Side-chain changes in a minibinder against a Coprothermobacter protein

The starting design was a 63-residue minibinder whose two helices lay against a helical face of a conserved protein from Coprothermobacter.

Target sequence: MDSTKDRVLKNLRRIDGQIRGIESMISEGRSCSEILYQIVAAREALKRVGVEIAKQHICQRTSEGEDMEQEIEKIIKIIASLS

Starting design: MSKRKKKLLEFFSYHPKLSEEGVEAIKKIGNGEATVEDYAKLVEELRKMFEIALELAEELEKQ

Computed backbone of the complex, before any changes:
């Protein structure tokens, strides 16, 4: 039984592997274009998972309290609009 | 400000822009002047973002 939390954690473990791979590329002296490509890819993946995590926190807070949830929603919308 | 809200703000402060040091590292890489330390700085920022995201994801089970 995979929950939404389990799916997010699985995605984070994949991103951790990407970051470790980049660290290895740097120590091996791989080309700068390869390293930058992987850095950009890992950053984009982390952005997408981070947005999913924020959405899940908002959903959970909706059942607990409106003032805190409303403030978080405003912040997420502002940040998303800046990208 | 709640603990959860602070974590979300910290995560998204990394997302919309690189630090000043990160921007400088990218310039050096583009100019062919980069050292290993410049790449390591960018990866350190990735690692910081990752740790915040992991912490927030672990908290989802509290519901």
């Amino acid at each position: 039984m995979d929950s939404t939390k389990d799916r997010v954690l699985k995605n984070l473990r994949r991103i951790d592997g990407q970051i470790r791979g980049i660290e290895s590329m740097i120590s091996e002296g791989r080309s700068c274009s390869e390293i930058l490509y992987q850095i950009v890819a890992a950053r984009e993946a982390l952005k997408r998972v981070g947005v999913e995590i924020a959405k899940q926190h908002i959903c959970q807070r909706t059942s607990e309290g409106e003032d805190m949830e409303q403030e978080i929603e405003k912040i997420i919308k502002i940040i998303a609009s800046l990208s | 400000m709640s603990k959860r809200k602070k974590k979300l703000l910290e995560f998204f402060s990394y997302h919309p822009k690189l630090s000043e040091e990160g921007v400088e590292a990218i310039k050096k890489i583009g100019n062919g002047e980069a050292t290993v330390e410049d790449y390591a700085k960018l990866v350190e920022e990735l690692r910081k973002m990752f740790e915040i995201a992991l912490e927030l994801a672990e908290e989802l089970e509290k519901q």

The binder's first helix set Leu8, Phe11 and Phe12 against the target surface around Gly50 and Ala54. Its second helix ran across target Ile39, Leu46, Ile19 and Leu12. All structures were computed, and each change in binding was a prediction untested by experiment. Every mutation was made in the binder, on the best design so far.

The first mutant combined K5E and H15Y. Lys5 had formed a salt bridge with target Glu71, while His15 had touched target Lys47 and made a backbone hydrogen bond with target Arg43. The pair was predicted to make binding stronger and was carried forward. Tyr15 lay against target Arg43, Lys47 and Leu82 and hydrogen-bonded to target Glu44, whereas Glu5 faced a like charge. The tyrosine's longer reach may have helped, but neither mutation was tested alone.

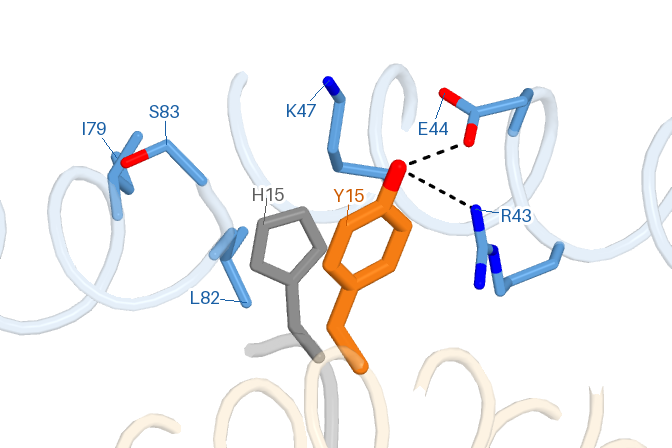
H15Y beside target Arg43, Glu44, Lys47 and Leu82, with the old side chain gray, the new one orange and target residues blue. Throughout, dashed lines are the polar contacts of just the one model drawn; the text follows the consensus of the predictions, so the two can differ.

F50M replaced a ring that touched target Leu12, Asp16, Ile19 and Leu46. Predicted binding was essentially unchanged, and Phe50 stayed. Methionine kept those neighbors and added target Ile15, suggesting that a flexible hydrophobic chain could fill the same space.

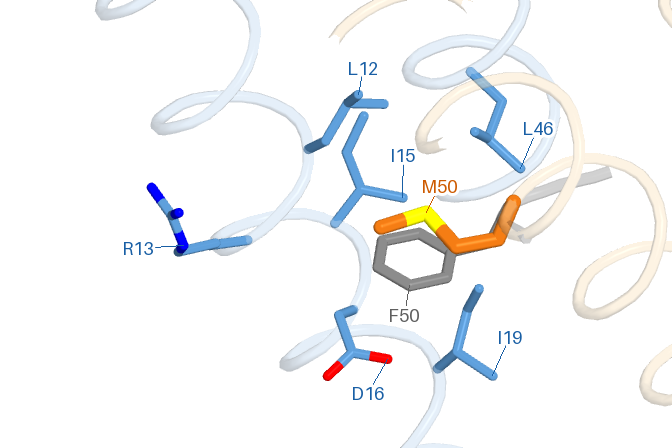
F50M among target Leu12, Ile15, Asp16, Ile19 and Leu46.

R47F removed an arginine that rested on target Ile19 and formed salt bridges with target Asp16 and Glu23. The modelled interface was far less stable, and the mutation was discarded. The binder could not be placed reliably, probably because phenylalanine offered nothing to the two carboxylates.

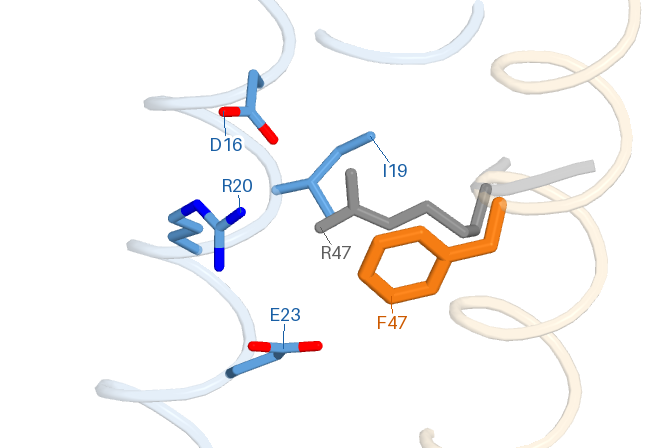
R47F with target Asp16, Ile19, Arg20 and Glu23.

L46A shortened a leucine in contact with target Ile39, Ala42 and Arg43. Predicted affinity was lost as a result, so the leucine was retained. Alanine only grazed the target and presumably left a hydrophobic space unfilled.

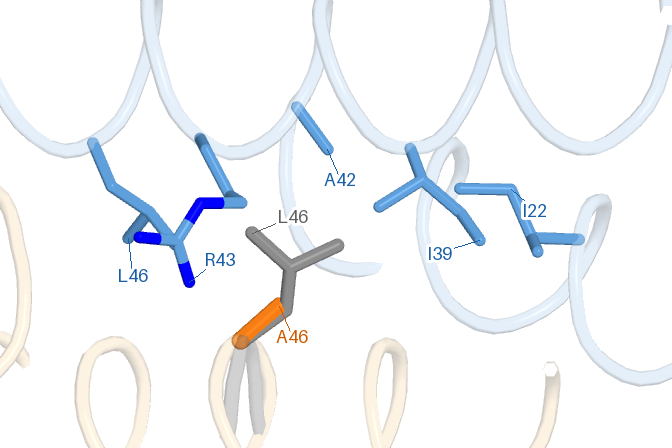
L46A near target Ile39, Ala42, Arg43 and Leu46.

R4K and A53V were made together. Arg4 had hydrogen-bonded to target His57, and Ala53 had just reached target Leu12 and Ile53. The substitutions reduced predicted affinity and were dropped. Lys4 lost the hydrogen bond, while Val53 met target Leu12, Leu46 and Val49. Crowding by valine was possible, though the two effects could not be separated.

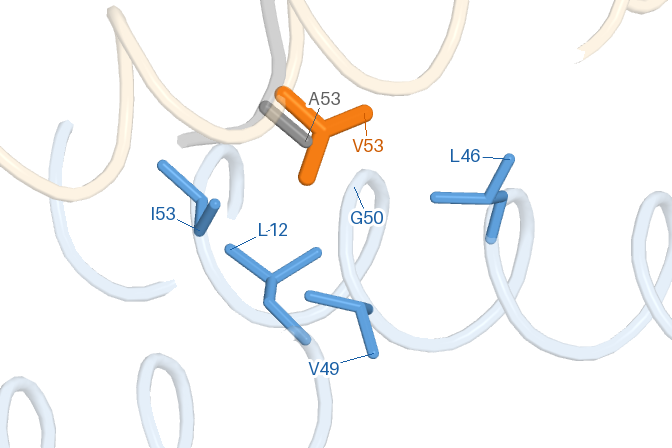
A53V beside target Leu12, Leu46, Val49 and Ile53.

L46F enlarged the leucine lying on target Ile39, Ala42 and Arg43. This variant looked like a worse binder in the model and was set aside. The ring added target Leu46, but binder Val43 and Phe50 each lost a contact. Together with L46A, this suggested a space closely matched to leucine.

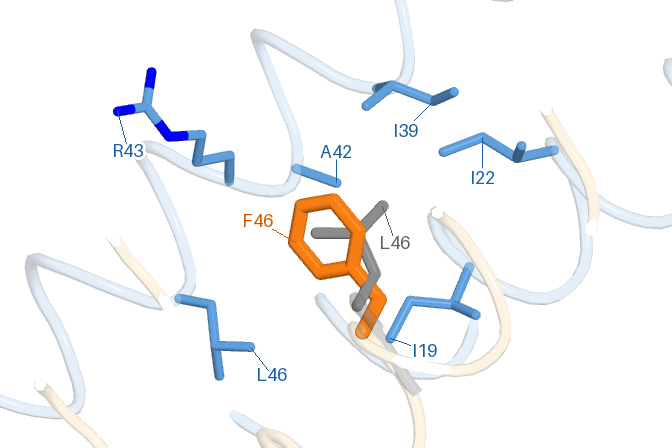
L46F among target Ile39, Ala42, Arg43 and Leu46.

L9V altered a residue that only brushed target Ile78. It was predicted to make binding no different and was not adopted. Valine sat more closely against that isoleucine, apparently to little effect.

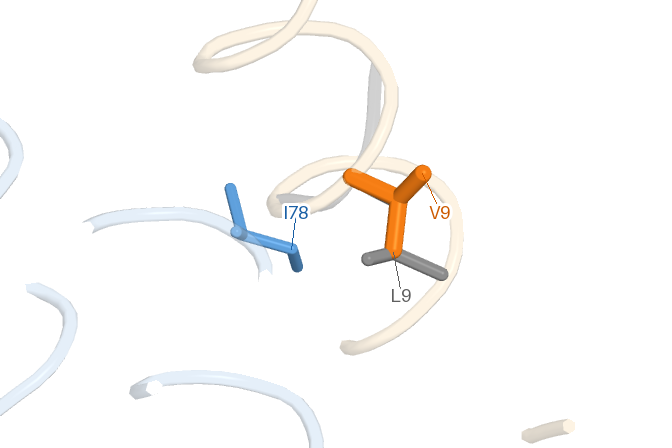
L9V next to target Ile78.

The next mutant paired E5Q with A40E. Glu5 had been near target Glu71, and Ala40 had scarcely met target Ile26. Computed binding remained about the same, and neither was kept. Gln5 touched target Ile72 and Glu40 stayed peripheral, so removing the like-charge pairing brought no evident benefit in this combination.

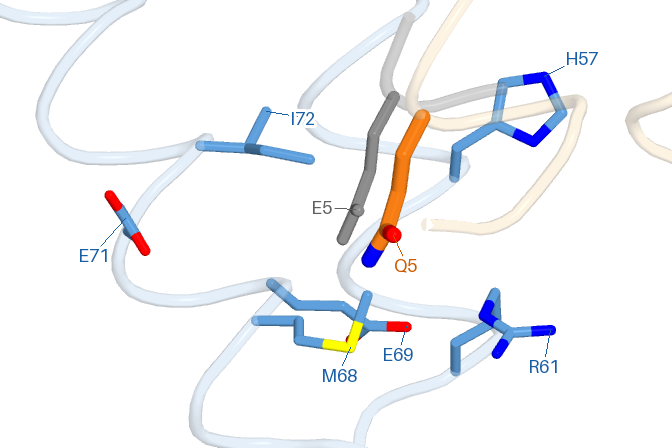
E5Q near target His57, Glu71 and Ile72.

L46A was then combined with M49E. Leu46 had covered target Ile39, Ala42 and Arg43, and Met49 had touched target Leu46. The predicted interface was less stable, and the pair was rejected. Glu49 formed a salt bridge with target Arg43, which apparently could not make up for the lost hydrophobic bulk.

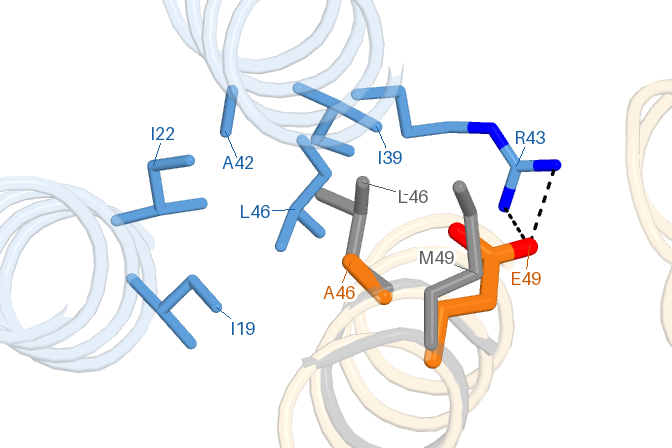
L46A and M49E with target Ile39, Ala42, Arg43 and Leu46.

S19D replaced a serine hydrogen-bonded to target Arg43. Predicted affinity was neither gained nor lost, and serine remained. Aspartate made a salt bridge to the same arginine, but Tyr15 of the binder lost some contact with target Glu44, perhaps offsetting it.

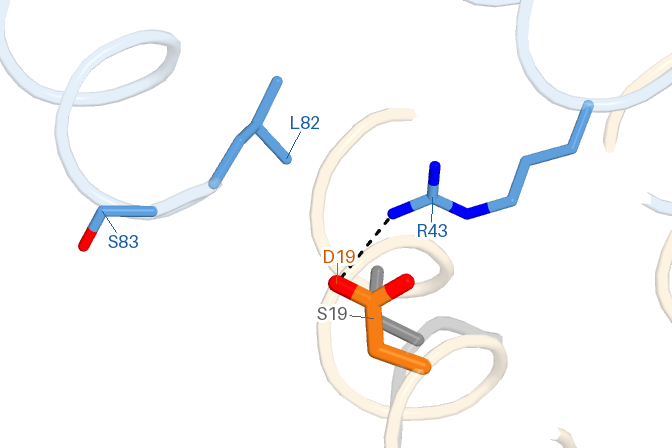
S19D beside target Arg43.

R4E and K62H changed the arginine bonded to target His57 and a loop lysine touching target Lys5. The substitutions were neutral for predicted affinity and were not retained. Glu4 still touched the histidine without a hydrogen bond, and His62 made only faint contact. Neither original interaction seemed essential.

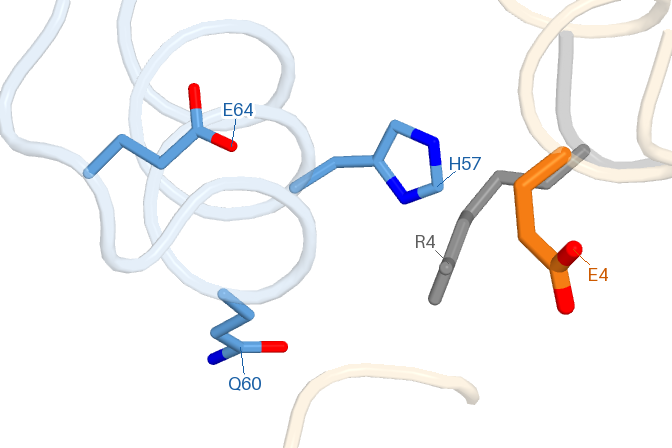
R4E with target His57, Gln60 and Glu64.

L54A trimmed a leucine on the fringe of target Leu9 and Leu12. In the model it looked like neither a better nor a worse binder, and Leu54 stayed. Alanine kept only a slight contact with target Leu12, suggesting that the leucine had contributed little.

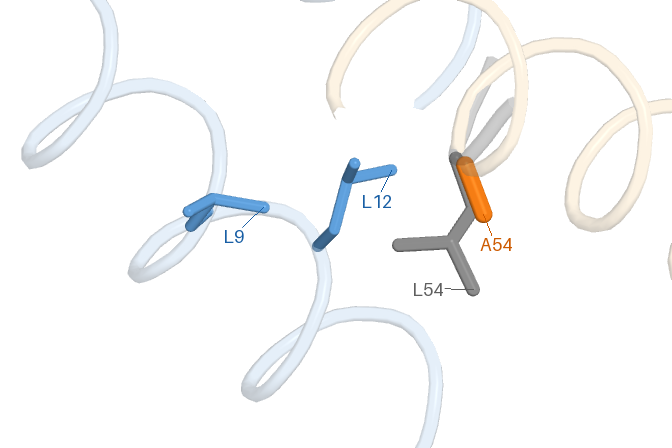
L54A near target Leu9 and Leu12.

R4F put a ring in place of the arginine bonded to target His57. It was predicted to make binding stronger and joined the best design so far. Phe4 lay against target Ile53 as well as His57, and binder Glu5 gained a hydrogen bond to that histidine and a salt bridge with target Lys74. Nonpolar contact with the isoleucine, which lysine and glutamate had not made, plausibly contributed.

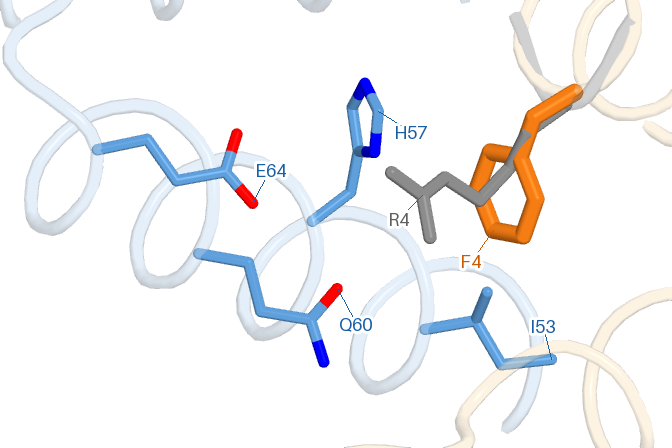
R4F beside target Ile53 and His57.

F4Y and F12W enlarged two rings. Phe4 had touched target Ile53 and His57, and Phe12 had covered target Gly50, Val51, Ile78, Ile79 and Leu82. Predicted binding was about unchanged, so both phenylalanines remained. Tyr4 lost target Ile53, while Trp12 gave up its two isoleucine contacts and reached target Lys47. Opposing effects could not be excluded.

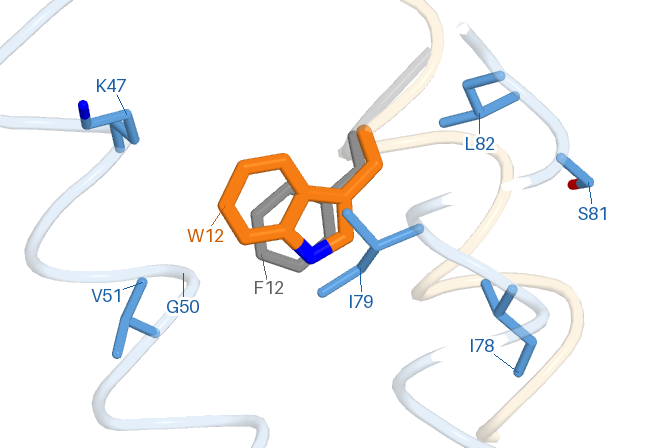
F12W among target Lys47, Gly50, Val51, Ile78, Ile79 and Leu82.

I26V shortened a residue in marginal contact with target Leu36. The computed interface was less stable, and isoleucine was kept. Valine made a similarly marginal contact, so the contacts did not explain the decline.

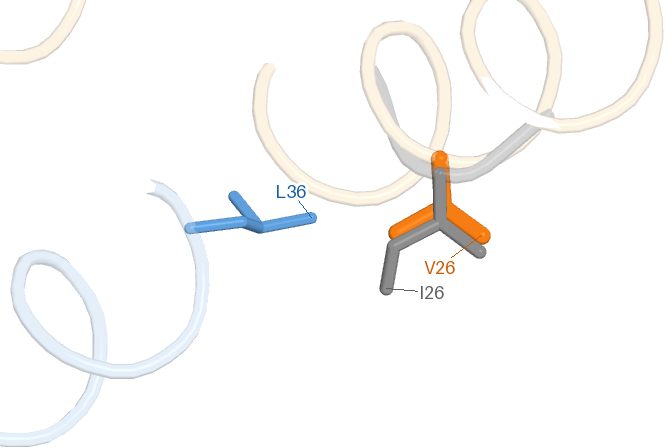
I26V next to target Leu36.

R47M and L60N replaced the arginine bridging target Asp16 and Glu23 and a loop leucine touching target Lys5 and Gln56. Much predicted affinity was lost, and both were discarded. No dependable binding arrangement emerged. The resemblance to R47F pointed to the missing positive charge, although L60N may have contributed.

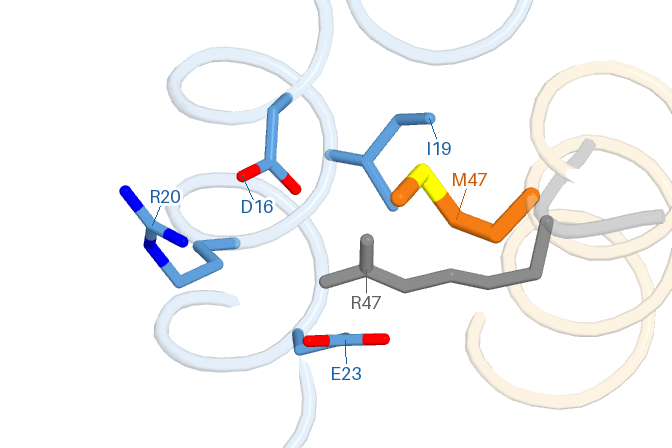
R47M, laid onto the earlier design's pose, with target Asp16, Ile19, Arg20 and Glu23.

P16K replaced a proline resting on target Leu82. The substitution enhanced predicted affinity and was carried forward. Lysine only skimmed target Ser81, and binder Ser19 lost its hydrogen bond to target Arg43, so the contacts offered no explanation. Removing a proline may have eased the first helix.

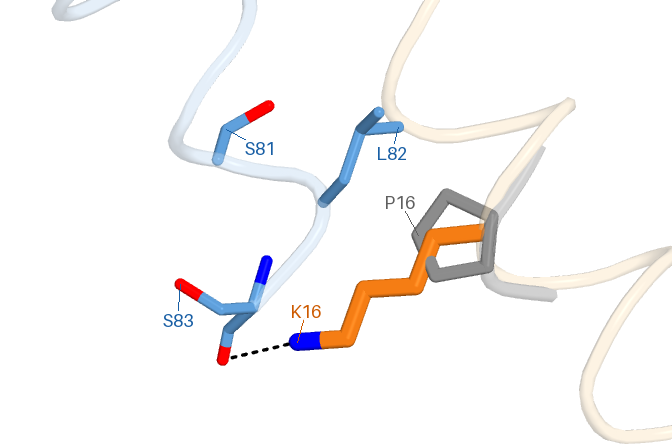
P16K near target Ser81, Leu82 and Ser83.

F11W enlarged the ring lying over target Leu46, Lys47 and Gly50. The variant was predicted to be a worse binder than the best design so far and was dropped. Tryptophan kept the same neighbors, but binder Glu5, Tyr15 and Leu46 each lost a contact, as though its bulk had disturbed the fit.

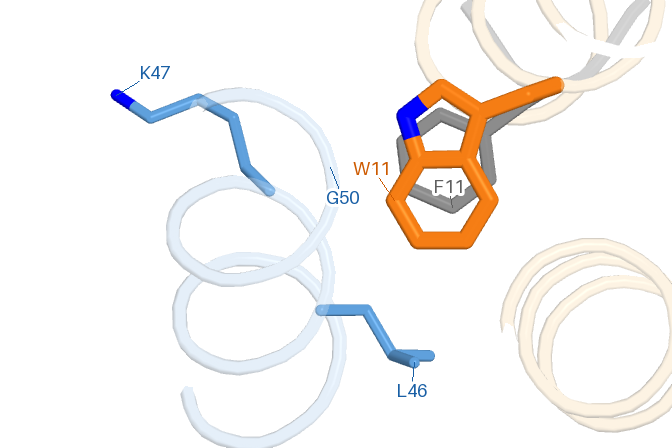
F11W over target Leu46, Lys47 and Gly50.

K16H and E61N altered two peripheral residues, Lys16 near target Ser81 and Glu61 near target Gln56 and Gln60. The pair was expected to make binding no different and was not adopted. His16 hydrogen-bonded to the backbone of target Ile79 and Asn61 stayed peripheral, while binder Leu60 lost a backbone hydrogen bond to target Lys5. These changes may have cancelled.

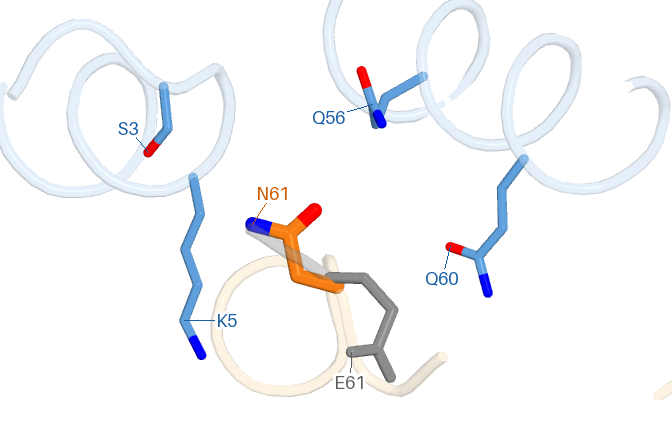
E61N near target Lys5, Gln56 and Gln60.

The best design overall carried R4F, K5E, H15Y and P16K. It was predicted to bind far better than the starting design, and its interface was modelled with confidence.

Final design: MSKFEKKLLEFFSYYKKLSEEGVEAIKKIGNGEATVEDYAKLVEELRKMFEIALELAEELEKQ

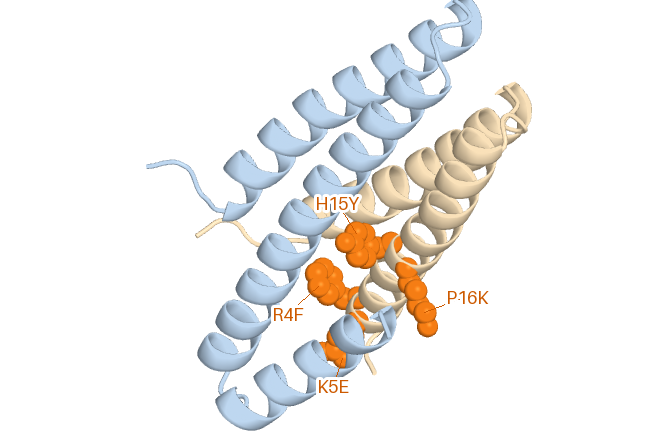
The final complex, with the target pale blue, the binder pale orange and the side chains that differ from the start as orange spheres.

For this target, the predictions favored a fitted hydrophobic interface with one well-placed positive charge. On the binder's second helix, they favored Arg47 between target Asp16 and Glu23, Leu46 against target Ile39 and Ala42, and phenylalanine or methionine at position 50. On the first helix, they favored Phe4 against target Ile53 and His57, Phe11 over target Gly50, Ile26 near target Leu36, and lysine over proline at position 16. Tyr15, reaching target Glu44, was favored in combination with Glu5.

The predictions argued most strongly against uncharged replacements for binder Arg47, and also against shrinking or enlarging Leu46, enlarging Phe11 and shortening Ile26. Binder positions 9, 19 and 54 tolerated the changes tried, and an added polar bond at the rim did not by itself signal better predicted binding.